User: What chemical problem does this site pose? The target is a TusA family sulfurtransferase from an Acetobacteraceae bacterium, and the binder is an 83-residue minibinder.

Target: MLKVSLSESDSLDLRHLNCPLPFVRLHRAMRKLPKGETLKALVAKGTTSDEMAEWAEKMGYCATLSYKNDTECHFLLKRAS

Starting binder: SARYRLMVPEEIDGRPMLVFLMEVREPGGVGFYAAMPDAEPEDPAAADRARLAPVSRRSLREYAARLAREGRREARDLRRILQ

Predicted complex (target, then binder):
């Protein structure tokens, strides 16, 4: 199943995935996201959260941190422009 | 200029999946990309270039470490690719 946790809130739960899988899954979800819409991604704190901004910029997405605690970060992503 | 380097079987959300790792020559050097195709490709080297997600060397070293802890043969292949 390529689509996880998108049915209720347009959120994608990636907290259980180890690198590099969060970005592979996130890319697929973003390809299906209509222009102008926002996807919420839940990731574990660590390499994925550290690299999110650079990854999003490389892909032509905007990523905004919306929530953070000791174990996880939530990002809002949309296509840039 | 993309080169297939490795295929890693995974189980993701209870389902068997294949993770493909590609090496791409870029103006700034060698970049790494990964894909997880929707369906089994007829030609893994040709399928899904448009769906490649960039992945960092840091994330791949962590992946190799996890694969090594699990006793997976792909760990050694991945470490050599990253040298």
């Amino acid at each position: 199943m390529l689509k996880v946790s998108l049915s209720e809130s347009d959120s994608l739960d990636l907290r259980h995935l180890n690198c590099p899988l969060p970005f592979v899954r996130l890319h697929r979800a973003m390809r299906k996201l209509p222009k102008g819409e926002t996807l919420k991604a839940l990731v574990a704190k660590g390499t994925t959260s550290d690299e999110m901004a650079e990854w999003a910029e490389k892909m032509g997405y905007c990523a905004t941190l919306s929530y953070k605690n000791d174990t996880e970060c939530h990002f809002l992503l949309k296509r840039a422009s | 200029s993309a080169r297939y380097r490795l295929m890693v079987p995974e189980e993701i959300d209870g389902r068997p999946m294949l993770v493909f790792l590609m090496e791409v020559r870029e103006p700034g050097g060698v970049g790494f990309y990964a894909a997880m195709p929707d369906a089994e490709p007829e030609d893994p080297a040709a399928a899904d270039r448009a769906r490649l997600a960039p992945v960092s060397r840091r994330s791949l070293r962590e992946y190799a470490a996890r694969l090594a802890r699990e006793g997976r043969r792909e760990a050694r292949d991945l470490r050599r690719i990253l040298q």

Model: The binder has to cover greasy side chains while accommodating the charges beside them. The target offers nonpolar P20, L21, V24 and W55, basic R25, R28 and R31, and acidic D50 and E51. All structures and outcomes here are computed, with no assay behind them. Each trial is compared with the parent, the best design so far. Edited residues are always the binder's, and the residues they touch are the target's.

User: The first trial combines M17K, A35P and A53V. M17 has no steady contact, A35 grazes V24, and loop residue A53 rests against H27. Is this likely to hurt the interaction?

Model: Yes, it is predicted to hurt badly. V53 reaches F23, V24, H27 and W55, but K17 sits near the like charge of R28, and the binder's D13 loses its hydrogen bond to H16. Proline may also disturb the strand at 35, though no edit can be singled out.

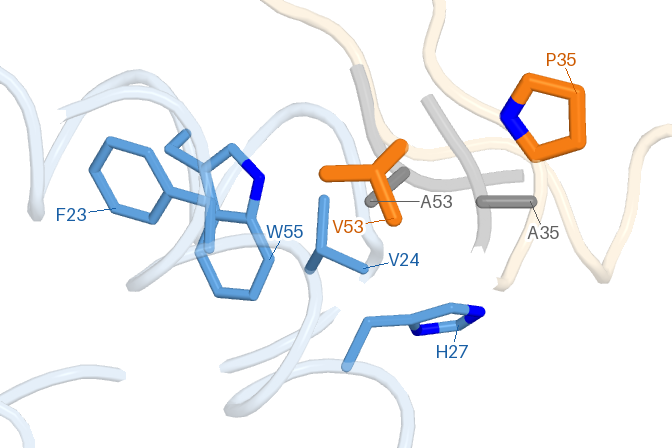
A53V and A35P near target F23, V24, H27 and W55, with old side chains gray, new ones orange and target residues blue. Throughout, dashed lines are the polar contacts of just the one model drawn; the text goes by what most predictions agree on, which may be fewer bonds.

User: Loop residue R51 lies against the target's R31, positive beside positive. Does R51E make the binder stickier?

Model: No, far less sticky in the prediction. The variant has no reliable pose, so the contacts offer no explanation. Pairing opposite charges is evidently not enough in this parent.

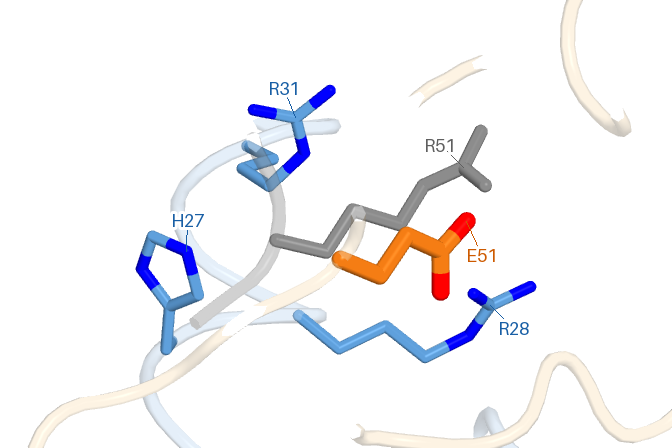
R51E laid onto the parent's pose, near target H27, R28 and R31.

User: Take A53, which touches H27. Is binding lower or higher after A53T?

Model: Predicted binding is higher, and this becomes the parent. T53 packs against V24 and H27 and hydrogen bonds to W55, while the binder's P54 gives up its backbone bond to W55. Threonine's methyl and hydroxyl probably suit a spot that is partly greasy and partly polar.

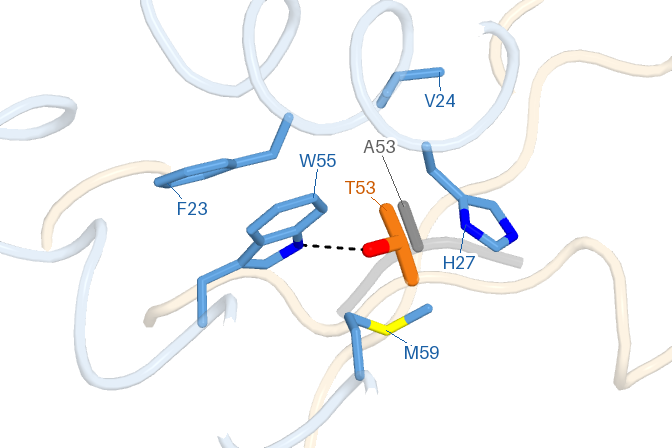
A53T among target F23, V24, H27, W55 and M59.

User: L60, in the binder's second helix, only brushes P20. What is the effect of L60H?

Model: Negative, and strongly so in the model, which finds no dependable pose. So slight a contact hardly explains that. Leucine may instead support the binder's own fold.

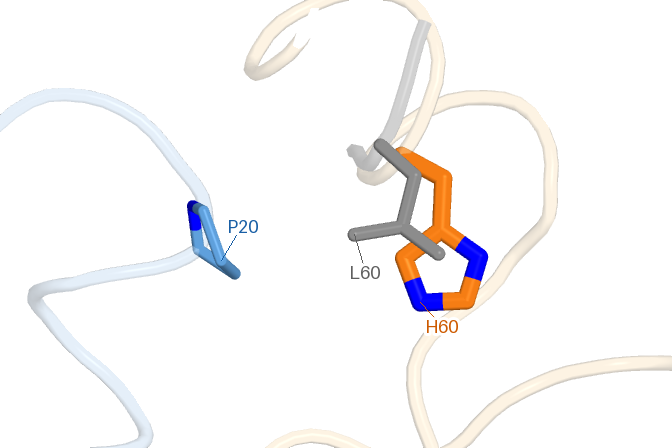
L60H laid onto the parent's pose, beside target P20.

User: E10 lies against L21, P54 against the target's W55, K58 and M59, and L60 skims P20. Would E10P, P54V and L60F together hurt?

Model: Yes, the predicted damage is large, and the placement becomes uncertain. Adding proline to a strand and removing it from a loop could both alter the backbone, but the three effects cannot be separated.

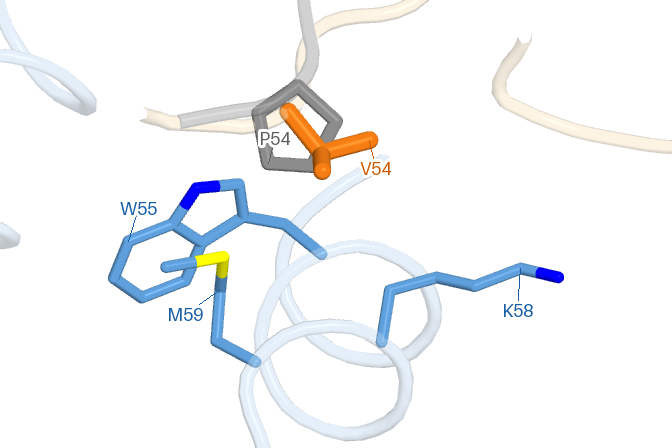
P54V with target W55, K58 and M59.

User: In this parent, strand residue M17 just reaches R28. Does M17K alone make the binder stickier?

Model: No, about equally sticky by prediction, so the parent stays. K17 sits near R28 at little apparent cost, perhaps because flexible charged side chains can turn toward water.

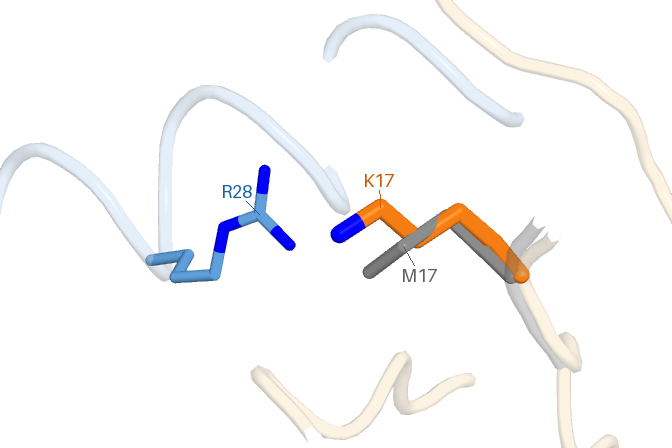
M17K beside target R28.

User: E10 touches L21, D13 forms a salt bridge with R25, and the backbone of A50 hydrogen bonds to H27 and R31. Is binding lower or higher after E10A, D13P and A50L?

Model: Much lower, as modelled, with no trustworthy pose. Proline cannot keep the salt bridge, which is one possible cause among three simultaneous changes.

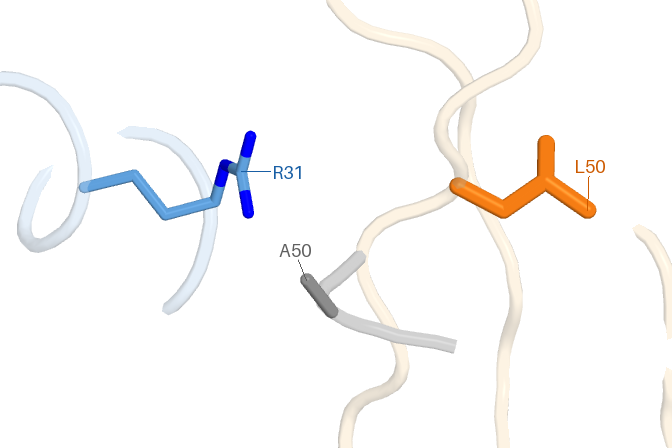
A50L laid onto the parent's pose, near target R31.

User: What is the effect of E10L, T53D and P54F? E10 meets L21, T53 meets V24, H27 and W55, and P54 covers the target's W55, K58 and M59.

Model: Sharply negative in the prediction, and no convincing pose emerges. A charge beside V24 and a bulky ring replacing proline could each upset this loop, but neither is tested alone.

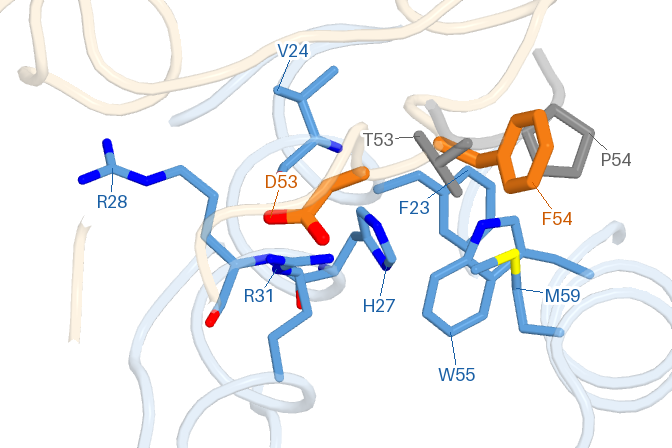
T53D and P54F laid onto the parent's pose, near target F23, V24, H27, R28, R31, W55 and M59.

User: A35 grazes V24, M36 lies across V24, R25 and R28, and R66 rests on N18. Are A35Y, M36L and R66W likely to hurt?

Model: No, the predicted interaction stays about the same, and they are not kept. Y35 finds no steady partner, L36 still covers V24 and R28, and W66 still meets N18. Leucine seems a workable substitute for methionine in this combination, while the added aromatic bulk brings no evident gain.

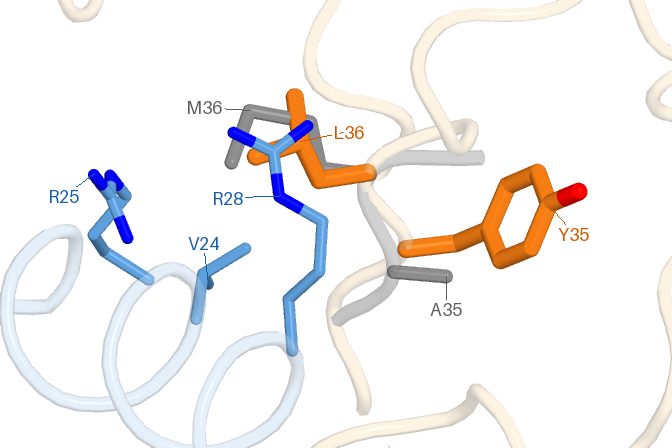
M36L and A35Y near target V24, R25 and R28.

User: Strand residue A34 makes only glancing contact with V24. Does A34L make the binder stickier?

Model: No, it is predicted to be about equally sticky, and the parent stands. L34 packs against P20 and V24, but the binder's E10 leaves L21 and its S59 leaves C19. The gains and losses may cancel.

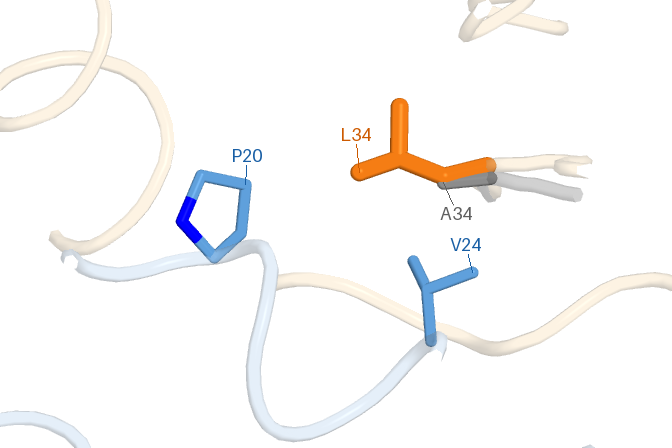
A34L with target P20 and V24.

User: R51 touches R31 and bonds to H27 through its backbone. R58 forms a salt bridge with D50, and both R58 and E62 hydrogen bond to T47. Is binding lower or higher after R51N, R58K and E62N?

Model: Far lower, by prediction. N51 hydrogen bonds to R31 and N62 to T47, while the binder's K58 hardly reaches the target's T47 and E51. Several polar contacts change together, so the cause remains unresolved.

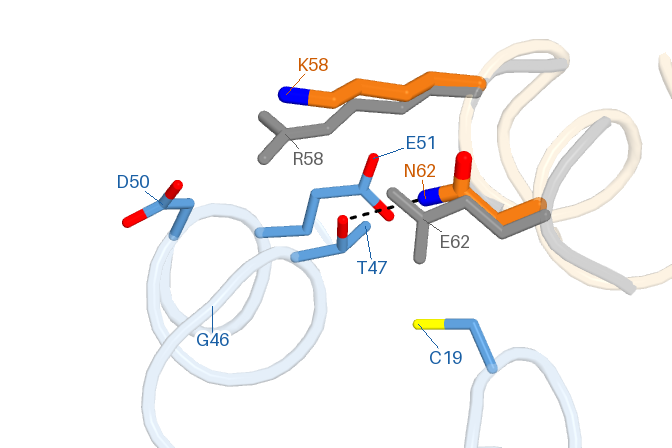
R58K and E62N near target C19, G46, T47, D50 and E51.

User: D77, in the third helix, has no steady contact with the target. What is the effect of D77E?

Model: Neutral in the model, so it is not kept. E77 finds no partner either, as might be expected for a conservative change away from the interface.

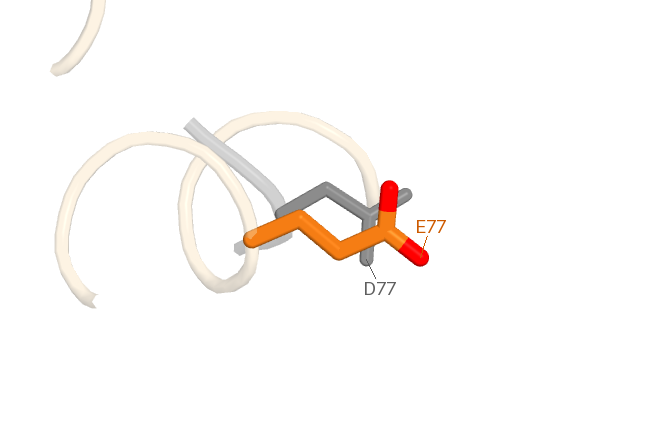
D77E, with no target residue close enough to draw.

User: D13 pairs with R25, R58 engages T47 and D50, and L60 brushes P20. Would D13K, R58W and L60I hurt?

Model: Yes, severely in the prediction, leaving no reliable pose. Lysine at 13 could repel R25, but the other salt bridge is also removed and L60 changes again, so the blame cannot be assigned.

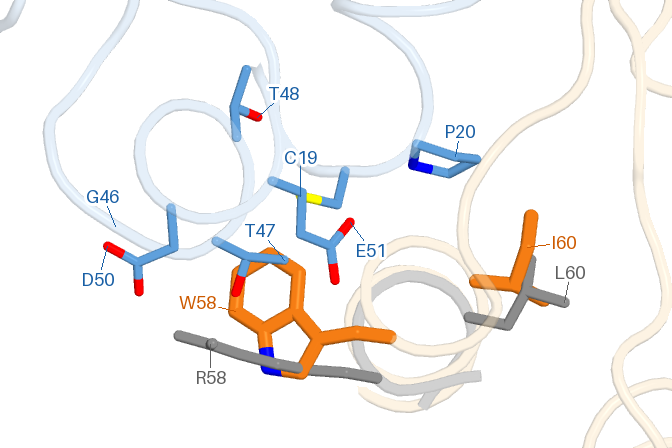
R58W and L60I laid onto the parent's pose, near target C19, P20, G46, T47, T48, D50 and E51.

User: Does R58Q by itself make the binder stickier? It replaces that same partner of T47 and D50.

Model: No, predicted stickiness is about equal, and the parent is unchanged. Q58 only skims the target's T47 and E51, while the binder's S59 gains a hydrogen bond to that E51 and its E62 packs against T47. The salt bridge appears dispensable, possibly because these neighbors compensate.

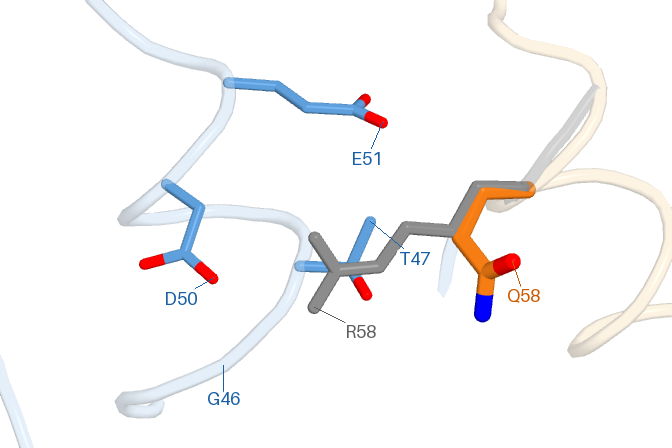
R58Q near target G46, T47, D50 and E51.

User: A50 bonds to H27 and R31 through its backbone. Is binding lower or higher after A50D?

Model: Neither; it is computed to be essentially the same, so alanine stays. The binder's D50 keeps both backbone bonds and forms no salt bridge with R31, which probably explains why the new charge matters little.

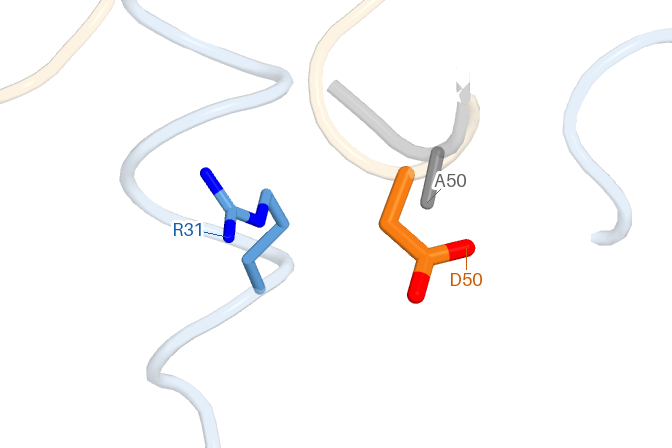
A50D beside target R31.

User: I12, on the first strand, packs against R25 in this parent. What is the effect of I12S?

Model: Negative, according to the prediction. S12 hydrogen bonds to R25, but the packing is gone. Arginine has a long nonpolar stem, and covering it may be worth more than one exposed hydrogen bond.

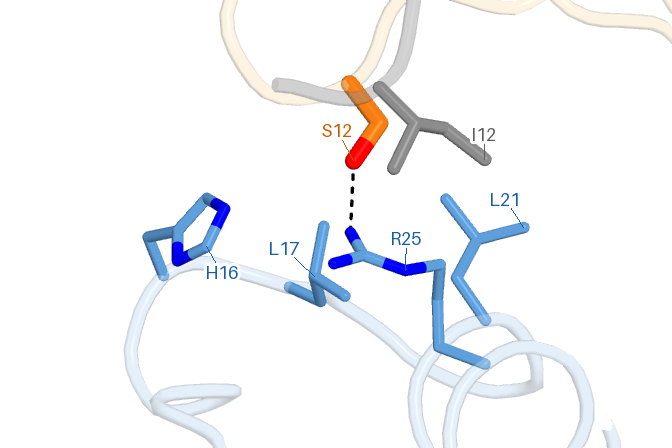
I12S near target H16, L17, L21 and R25.

User: M17 grazes R28, A34 grazes V24, and R51 lies against R31 with a backbone bond to H27. Are M17K, A34L and R51E together likely to hurt?

Model: No, they are predicted to help, and all three enter the new parent. The binder's E51 forms a salt bridge with R31, L34 packs against P20 and V24, and K17 sits near R28. The binder's T53 adds F23 and moves its hydrogen bond from W55 to H27.

Singly, M17K and A34L are neutral, and R51E is very unfavorable in the starting design, which lacks T53. Perhaps the salt bridge pays only when surrounding packing holds the loop in place, but no trial isolates that.

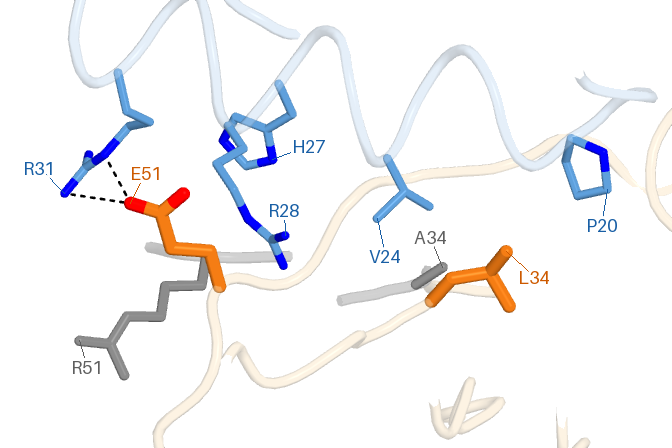
R51E and A34L with target P20, V24, H27, R28 and R31.

User: Loop residue M36 packs against V24 and R25, and its backbone bonds to R28. Does M36E make the binder stickier?

Model: No, less sticky in the model, so methionine stays. E36 keeps the backbone bond and forms salt bridges with R25 and R28, but no longer covers V24. Since leucine keeps that contact and is tolerated in an earlier combination, nonpolar cover probably matters more here than charge pairing.

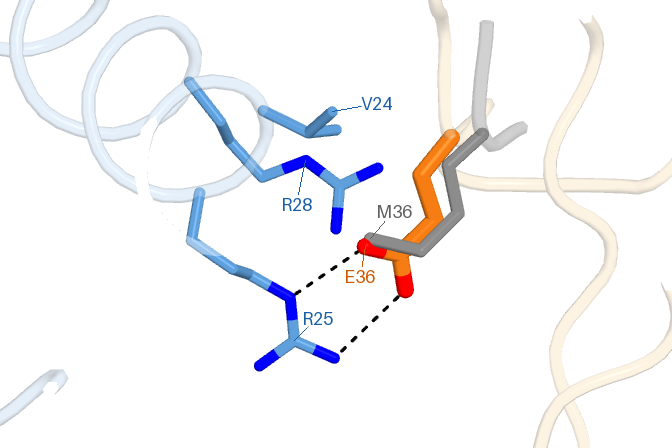
M36E near target V24, R25 and R28.

User: Which design comes out best, and what does this target want?

Model: The best carries M17K, A34L, R51E and A53T. It is predicted to bind better than the start, with a confidently modelled interface.

Final binder: SARYRLMVPEEIDGRPKLVFLMEVREPGGVGFYLAMPDAEPEDPAAADRAELTPVSRRSLREYAARLAREGRREARDLRRILQ

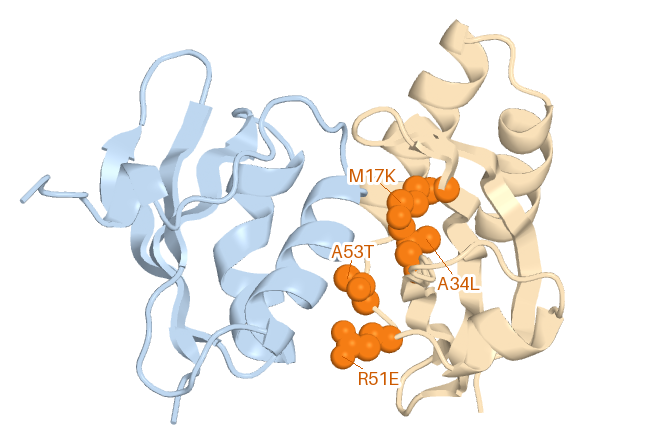
The final complex, target pale blue and binder pale orange, with side chains that differ from the start as orange spheres.

The predictions favor a nonpolar center with polar partners around it. The binder's L34, M36, V55 and Y63 cover the target's P20 and V24, and position 12 prefers isoleucine to serine. Position 53 suits threonine, which both packs and hydrogen bonds among the target's F23, V24, H27 and W55, with the binder's P54 alongside.

At the rim, the binder's D13, D38 and E51 pair with the target's R25, R28 and R31, though glutamate at 51 is favored only in combination. The binder's R58 and E62 meet the target's T47, with glutamine tolerated at 58.

The predictions argue against trading nonpolar packing at 12 or 36 for polar bonds, even salt bridges. They also counsel caution in replacing the binder's D13, P54 or L60: every variant doing so loses its pose, although only L60 is changed on its own.